Side-chain requirements for a minibinder against a chromo shadow domain

A site that combines an exposed strand edge with hydrophobic side chains and scattered charges poses a mixed chemical problem. A partner has to satisfy backbone hydrogen bonds and cover nonpolar surface without stranding a charge away from water. The target here, a chromo shadow domain-containing protein from Acrobeloides nanus, presented such a site to a 94-residue minibinder. Every structure and effect reported was computed rather than measured.

Target sequence: NEPTQKKATVETPKEKPKESYGITRSDAVDFIIGVKKDEHDEELEALVKYKNGNDEFIPTSIVAELAPKDLIQYYESRLRFLQA

Starting binder: MKVTFRLEFTDEDGKAVFSETLTFDGDDPHPVEFIEKALKKIAEELQVHAGNKDSEFEERFGRLLERIAEHVARLNPAWRLSELREIVRRLLRQ

This is the structural model for those sequences.
Amino acid sequence: NEPTQKKATVETPKEKPKESYGITRSDAVDFIIGVKKDEHDEELEALVKYKNGNDEFIPTSIVAELAPKDLIQYYESRLRFLQA
Amino acid sequence: MKVTFRLEFTDEDGKAVFSETLTFDGDDPHPVEFIEKALKKIAEELQVHAGNKDSEFEERFGRLLERIAEHVARLNPAWRLSELREIVRRLLRQ
């Protein structure tokens, strides 16, 4: 009873295939440098710094799945409250 | 009376890279529904999904949401910590 083969979704991918990110290939994350918001579709991307010295923008949904502790540390360290 | 506050996440230079403005009725003695909507919106903006199986992430994100809720609730002294924790628990169970 083999499962049905995984079909590639035909909807437009958000960005690069998930498999192309270094975090998917188990490159070790050092820390998150920052996040940015895509103005067009308002999606957040994290600039991930790897221990090998490279960096890469990765959608935060992927970072939350694959390096959740680094993401939560970023949010914890950078949250600010401002009076209106 | 409306109360507005802003939360931000900053880059290493202190420049805001994400901000969200929240407005609520500061006279409402029980603004549970408003606080819950605000926290849900923030969790969605940060792209956190309840299917994450990392228990440390869930715990720490829950405490982060509690920090946000406590800040928002400071203007309404009728809030109780157990209510804030229950709201956060519901959001994380999604």

Initially, the binder's first strand paired with the backbone of target R78, R80 and L82, while its second helix lay across the target from P68 to F81. Each step made one or more swaps in the template, meaning the best design up to that point. Target residues are marked as such; all others belong to the binder.

The first step, E12Q, removed the charge from a loop glutamate that only grazed target I33 and R78. Under this swap, predicted binding was essentially unaffected, and the template stayed. Glutamine made the same marginal contacts, suggesting that the charge contributed little in this pose.

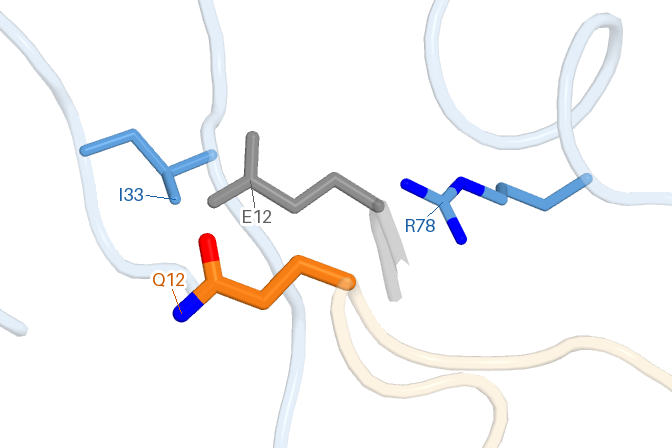
E12Q beside target I33 and R78, with the old side chain gray, the new one orange and target residues blue. Dashes in these pictures mark polar contacts in a single prediction; the description keeps to bonds found in a majority of the models.

Next, E56L/F57L/R67I altered the second helix, where E56 lay against target K69, F57 covered target P68 and I72, and R67 brushed target E76, L79 and F81. Relative to the template, the variant was predicted to bind worse and was dropped. It could not be placed reliably. Losing the aromatic ring may have mattered, but no swap was isolated.

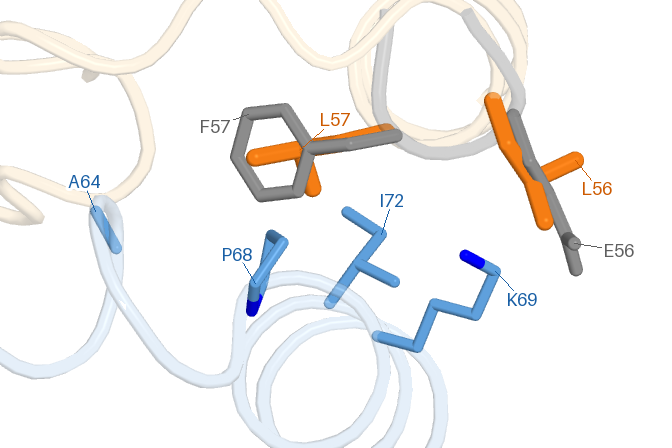
F57L and E56L with target A64, P68, K69 and I72.

R6E/L64Q changed a first-strand arginine paired with target L82 and a second-helix leucine resting on target L79. With both included, the binder was expected to underperform the template by a wide margin, and neither was kept. No dependable complex emerged; either the reversed charge or a polar amide at a hydrophobic contact could have been responsible.

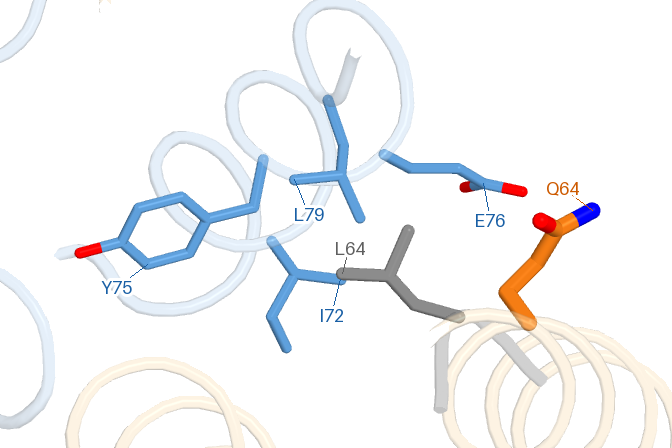
L64Q with target I72, Y75, E76 and L79.

E8R/Q47E/L64I involved E8, which paired with target R80 and touched target L82; loop residue Q47, hydrogen-bonded to target T60; and L64 again. The variant was predicted to lose much of its affinity and was discarded. Its pose was uncertain, and the charge changes could not be separated from isoleucine's poorer fit to helices.

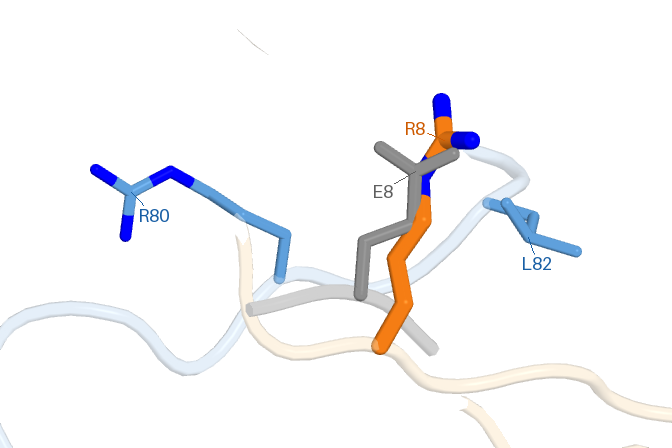
E8R with target R80 and L82.

F5L/E12D shortened a first-strand residue lying on target F81 and the loop glutamate near target R78. Modelling suggested that the pair did not affect recognition, so the template stood. L5 retained the contact, D12 formed a salt bridge with target R78, and Q47 reached target E43. The added ion pair perhaps barely repaid the cost of displacing water.

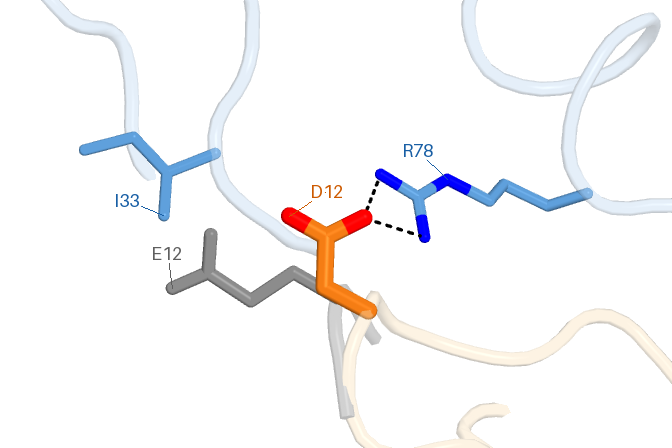
E12D with target I33 and R78.

In F9Y/L46I/I68K, first-strand F9 had contacted target Y75, R78 and L79, first-helix L46 target Y75, and second-helix I68 target L79 and F81. The variant was computed to be a far worse binder than the template and was rejected. No reliable pose was found. Lysine against nonpolar surface was a plausible cause, though not an isolated one.

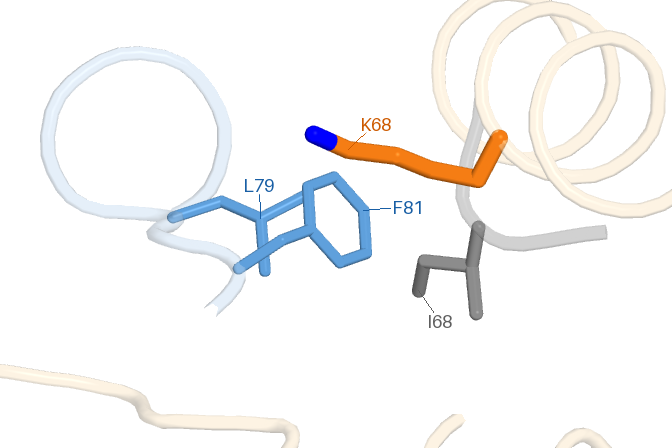
I68K with target L79 and F81.

F9Q alone then replaced the ring lying among target Y75, R78 and L79. Under this swap, predicted binding was far worse, and phenylalanine stayed. The variant had no well-defined placement, probably because a polar amide could not replace a broad hydrophobic contact beside the paired strands.

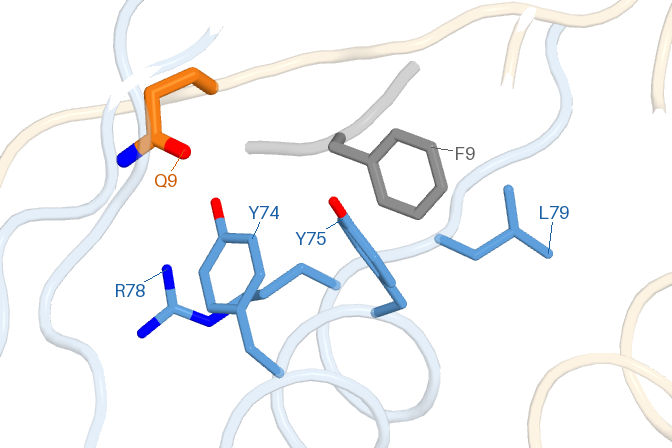
F9Q with target Y74, Y75, R78 and L79.

F5Y/F61I/L64M exchanged side chains resting on target F81, I72 and L79, respectively, the latter two from the second helix. Relative to the template, modelled binding was far worse, and the swaps were abandoned. No trustworthy complex was obtained. Since the replacements remained largely hydrophobic, shape may have mattered as well as polarity.

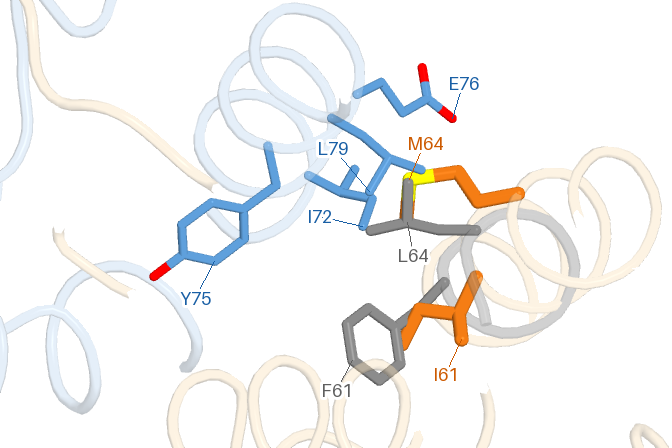
L64M and F61I with target I72, Y75, E76 and L79.

V17L/Q47G enlarged a second-strand valine touching target V35 and removed the side chain bonded to target T60. With both included, the binder was expected to outbind the template, and it took over that role. L17 kept the contact and added a backbone hydrogen bond to target K37, while G47 skimmed target A64. F18, F57 and R60 gained contacts with target Y75, K69 and Q73, respectively, although T10 and L46 each lost a hydrogen bond. Longer reach, a more flexible loop, or both may have reseated the binder.

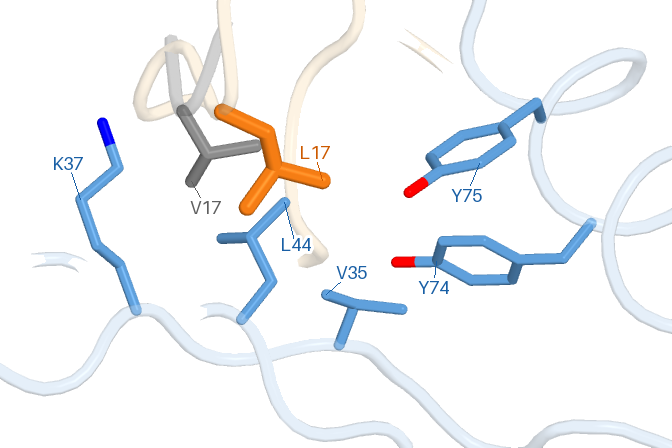
V17L with target V35, K37, L44, Y74 and Y75.

L46M replaced the first-helix leucine against target Y75. The variant was predicted to keep the template's affinity and was not adopted. Methionine preserved that contact and added a backbone hydrogen bond there. The pose shifted, bringing F9 onto target V35 and Y74 while L17 and F18 lost packing, so gains and losses apparently cancelled.

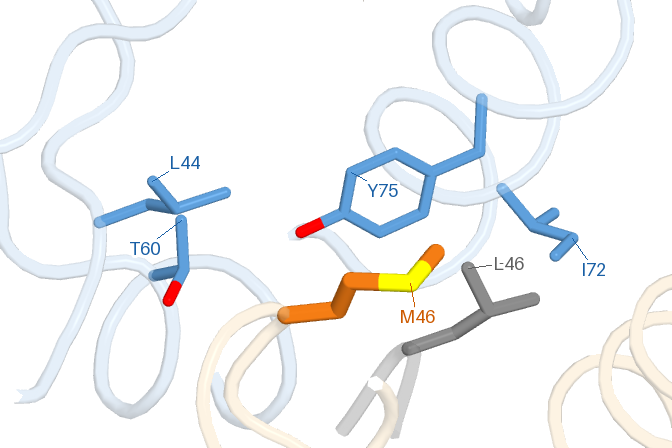
L46M with target L44, T60, I72 and Y75.

G14D/R67H changed a loop glycine with no lasting contact and an arginine that bonded to the backbone of target E76 and leaned on target L79. Modelling suggested no real effect on recognition, and the template remained. D14 formed a salt bridge with target R78, and H67 met target L79 and F81. Packing lost by R60 and L64 may have offset these gains.

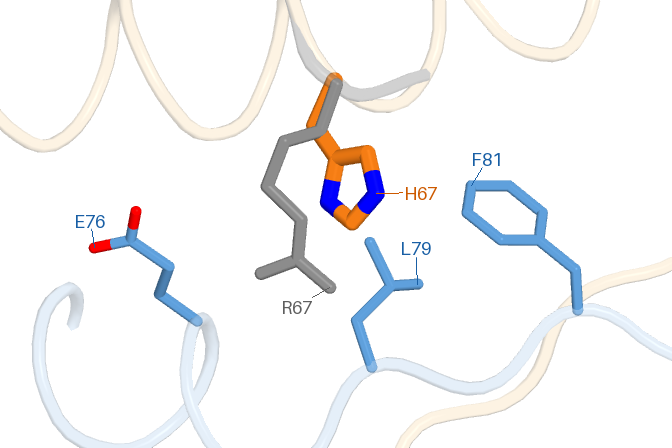
R67H with target E76, L79 and F81.

E12Q was then repeated on the current template, in which the glutamate lay against target Y74 and hydrogen-bonded to it. The variant was computed to be a worse binder, and E12 was retained. Glutamine only brushed target I33, Y74 and R78, and F18 parted from target Y75. A previously neutral swap had become costly, probably because the carboxylate now had a partner.

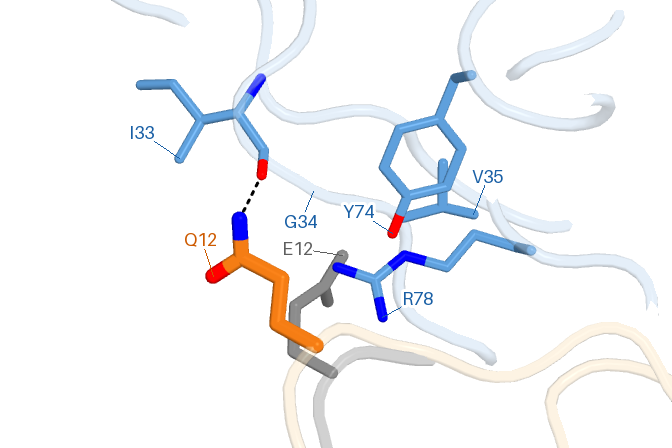
E12Q with target I33, G34, V35, Y74 and R78.

V3I/L39V/H71Y combined two positions without steady target contact, in the first strand and first helix, with a second-helix histidine on target F81. Under these swaps, predicted binding was better, and all three entered the template. Y71 stayed on target F81, V48 reached target I72 and R60 engaged target K69, while L64 left target I72 and L79. The larger ring may have covered the phenylalanine better, but internal repacking could equally have contributed.

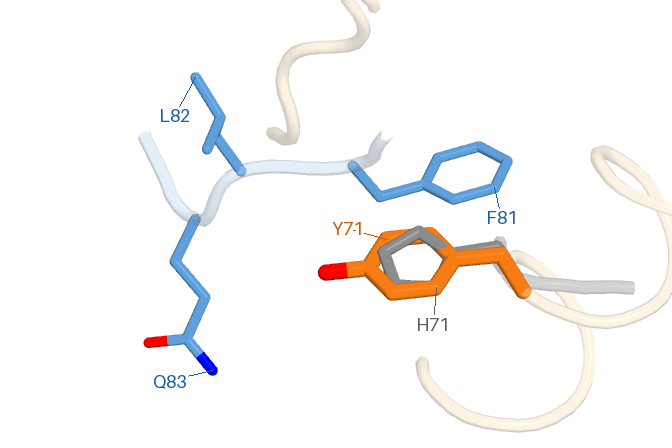
H71Y with target F81, L82 and Q83.

F5E/A16D/V48R placed charges where F5 had touched target F81 and where loop residues A16 and V48 had, respectively, grazed target K37 and rested on target I72. Relative to the template, predicted binding was about the same, and nothing was carried forward. E5 and R48 gave up the old packing, whereas D16 formed a salt bridge and a backbone hydrogen bond with target K37. These bonds, with new L46 contacts to target L71 and I72, perhaps compensated.

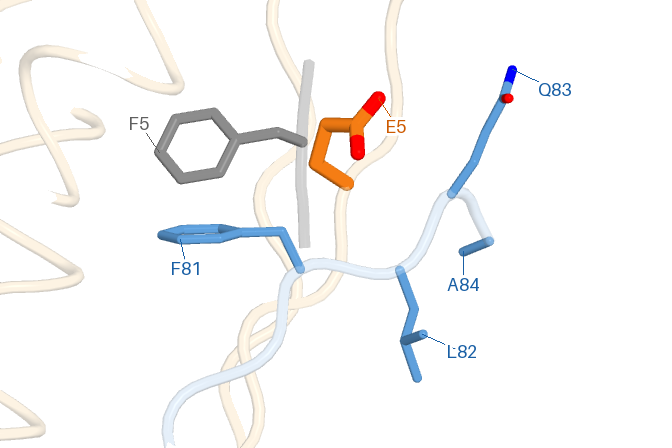
F5E with target F81, L82, Q83 and A84.

F18I replaced a second-strand ring lying against target L44 and Y75. With this swap included, the binder was expected to outbind the template, and it became the new one. Isoleucine touched the same residues, so the contacts did not explain the gain. Its β-branched side chain may have suited the strand better.

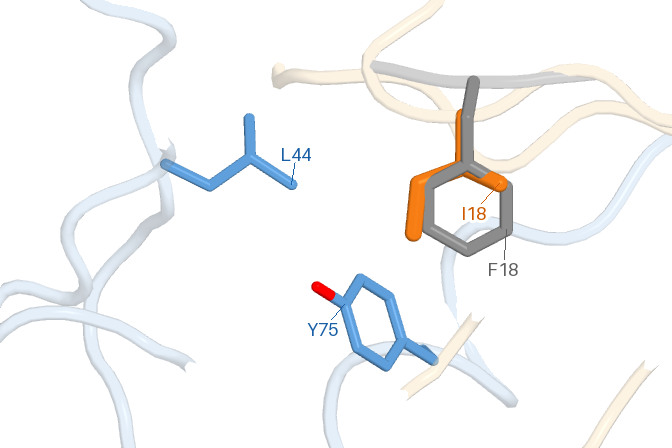
F18I with target L44 and Y75.

L7Q/A16G/R60E altered first-strand L7, on target L79 and F81; A16, near target K37; and R60, which hydrogen-bonded to target K69 and Q73 and formed a salt bridge with target D70. The variant was predicted to lose a great deal of affinity and was discarded. Without a credible pose, repulsion from target D70 and lost hydrophobic cover remained possible, unseparated causes.

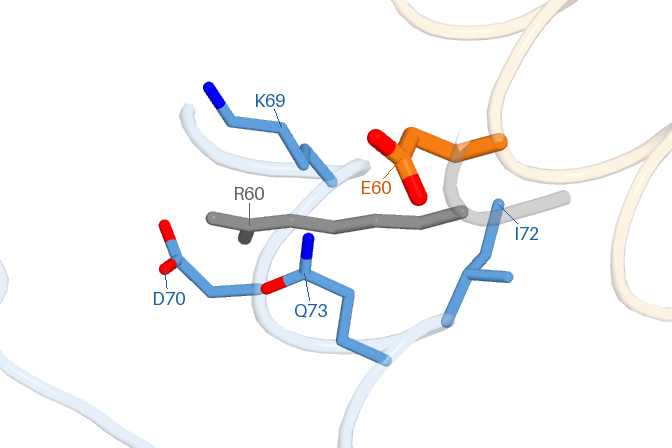
R60E with target K69, D70, I72 and Q73.

L64R changed only the helical leucine, by now resting against target E76. Modelling suggested that it severely hindered recognition, and leucine stayed. Despite the nearby acid, no convincing complex formed. Together with the earlier multiple swaps, this hinted at a confined space suited to leucine's shape.

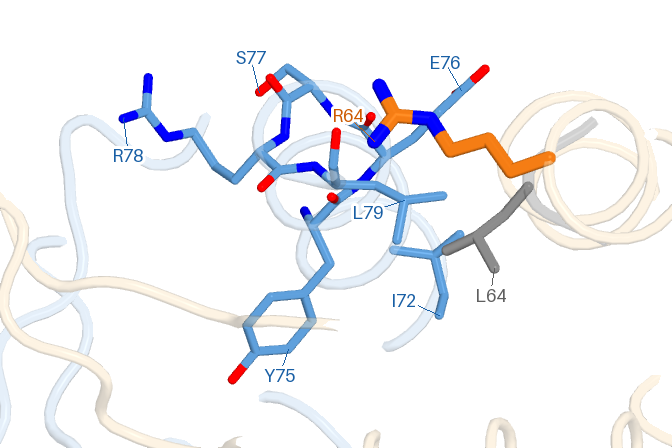
L64R with target I72, Y75, E76, S77, R78 and L79.

L7W enlarged the strand residue lying on target L79 and F81. The variant was computed to be a worse binder than the template and was set aside. Tryptophan kept both contacts, but V48 and F61 left target I72, and R60 lost its salt bridge to target D70. The bulky ring probably displaced neighbouring parts of the binder.

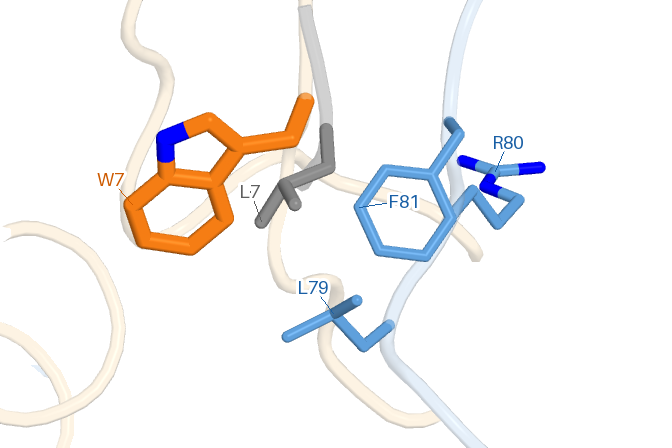
L7W with target L79, R80 and F81.

L7V/V48I shortened that same leucine and lengthened the loop valine on target I72. Under this pair, predicted binding was largely unaffected, and the template was unchanged. V7 touched target F81 but no longer target L79, I48 kept its contact, and R67 lost a hydrogen bond to target L79. A smaller aliphatic residue thus seemed tolerable, at least alongside I48.

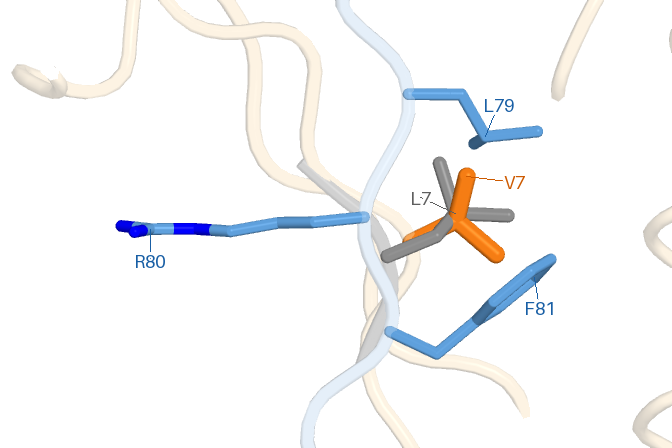
L7V with target L79, R80 and F81.

The best design overall carried V3I/V17L/F18I/L39V/Q47G/H71Y. It was predicted to bind far better than the starting binder, with a confidently modelled interface.

Final binder: MKITFRLEFTDEDGKALISETLTFDGDDPHPVEFIEKAVKKIAEELGVHAGNKDSEFEERFGRLLERIAEYVARLNPAWRLSELREIVRRLLRQ

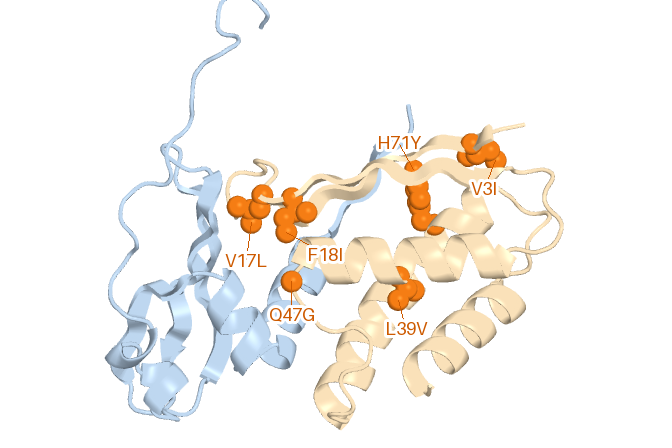
The final complex, with the target pale blue, the binder pale orange and side chains that differ from the start as orange spheres.

Taken together, the predictions favored backbone pairing of binder positions 6, 8 and 10 with target L82, R80 and R78, flanked by well-fitted hydrophobic side chains. Single swaps supported phenylalanine at 9 against target Y75 and L79, a modest aliphatic residue at 7, isoleucine at 18 against target L44 and Y75, and leucine at 64. They also supported glutamate at 12 once it could reach target Y74.

The favored design further placed L17 on target V35, F57 and F61 on target I72, I68 and Y71 on target F81, and R60 beside target D70, although these positions, like G47, were changed only in combinations. The predictions disfavored glutamine at 9, arginine at 64 and tryptophan at 7, and variants with extra loop salt bridges brought no net gain. Above all, they favored keeping the central contacts nonpolar and closely matched in size to the target surface.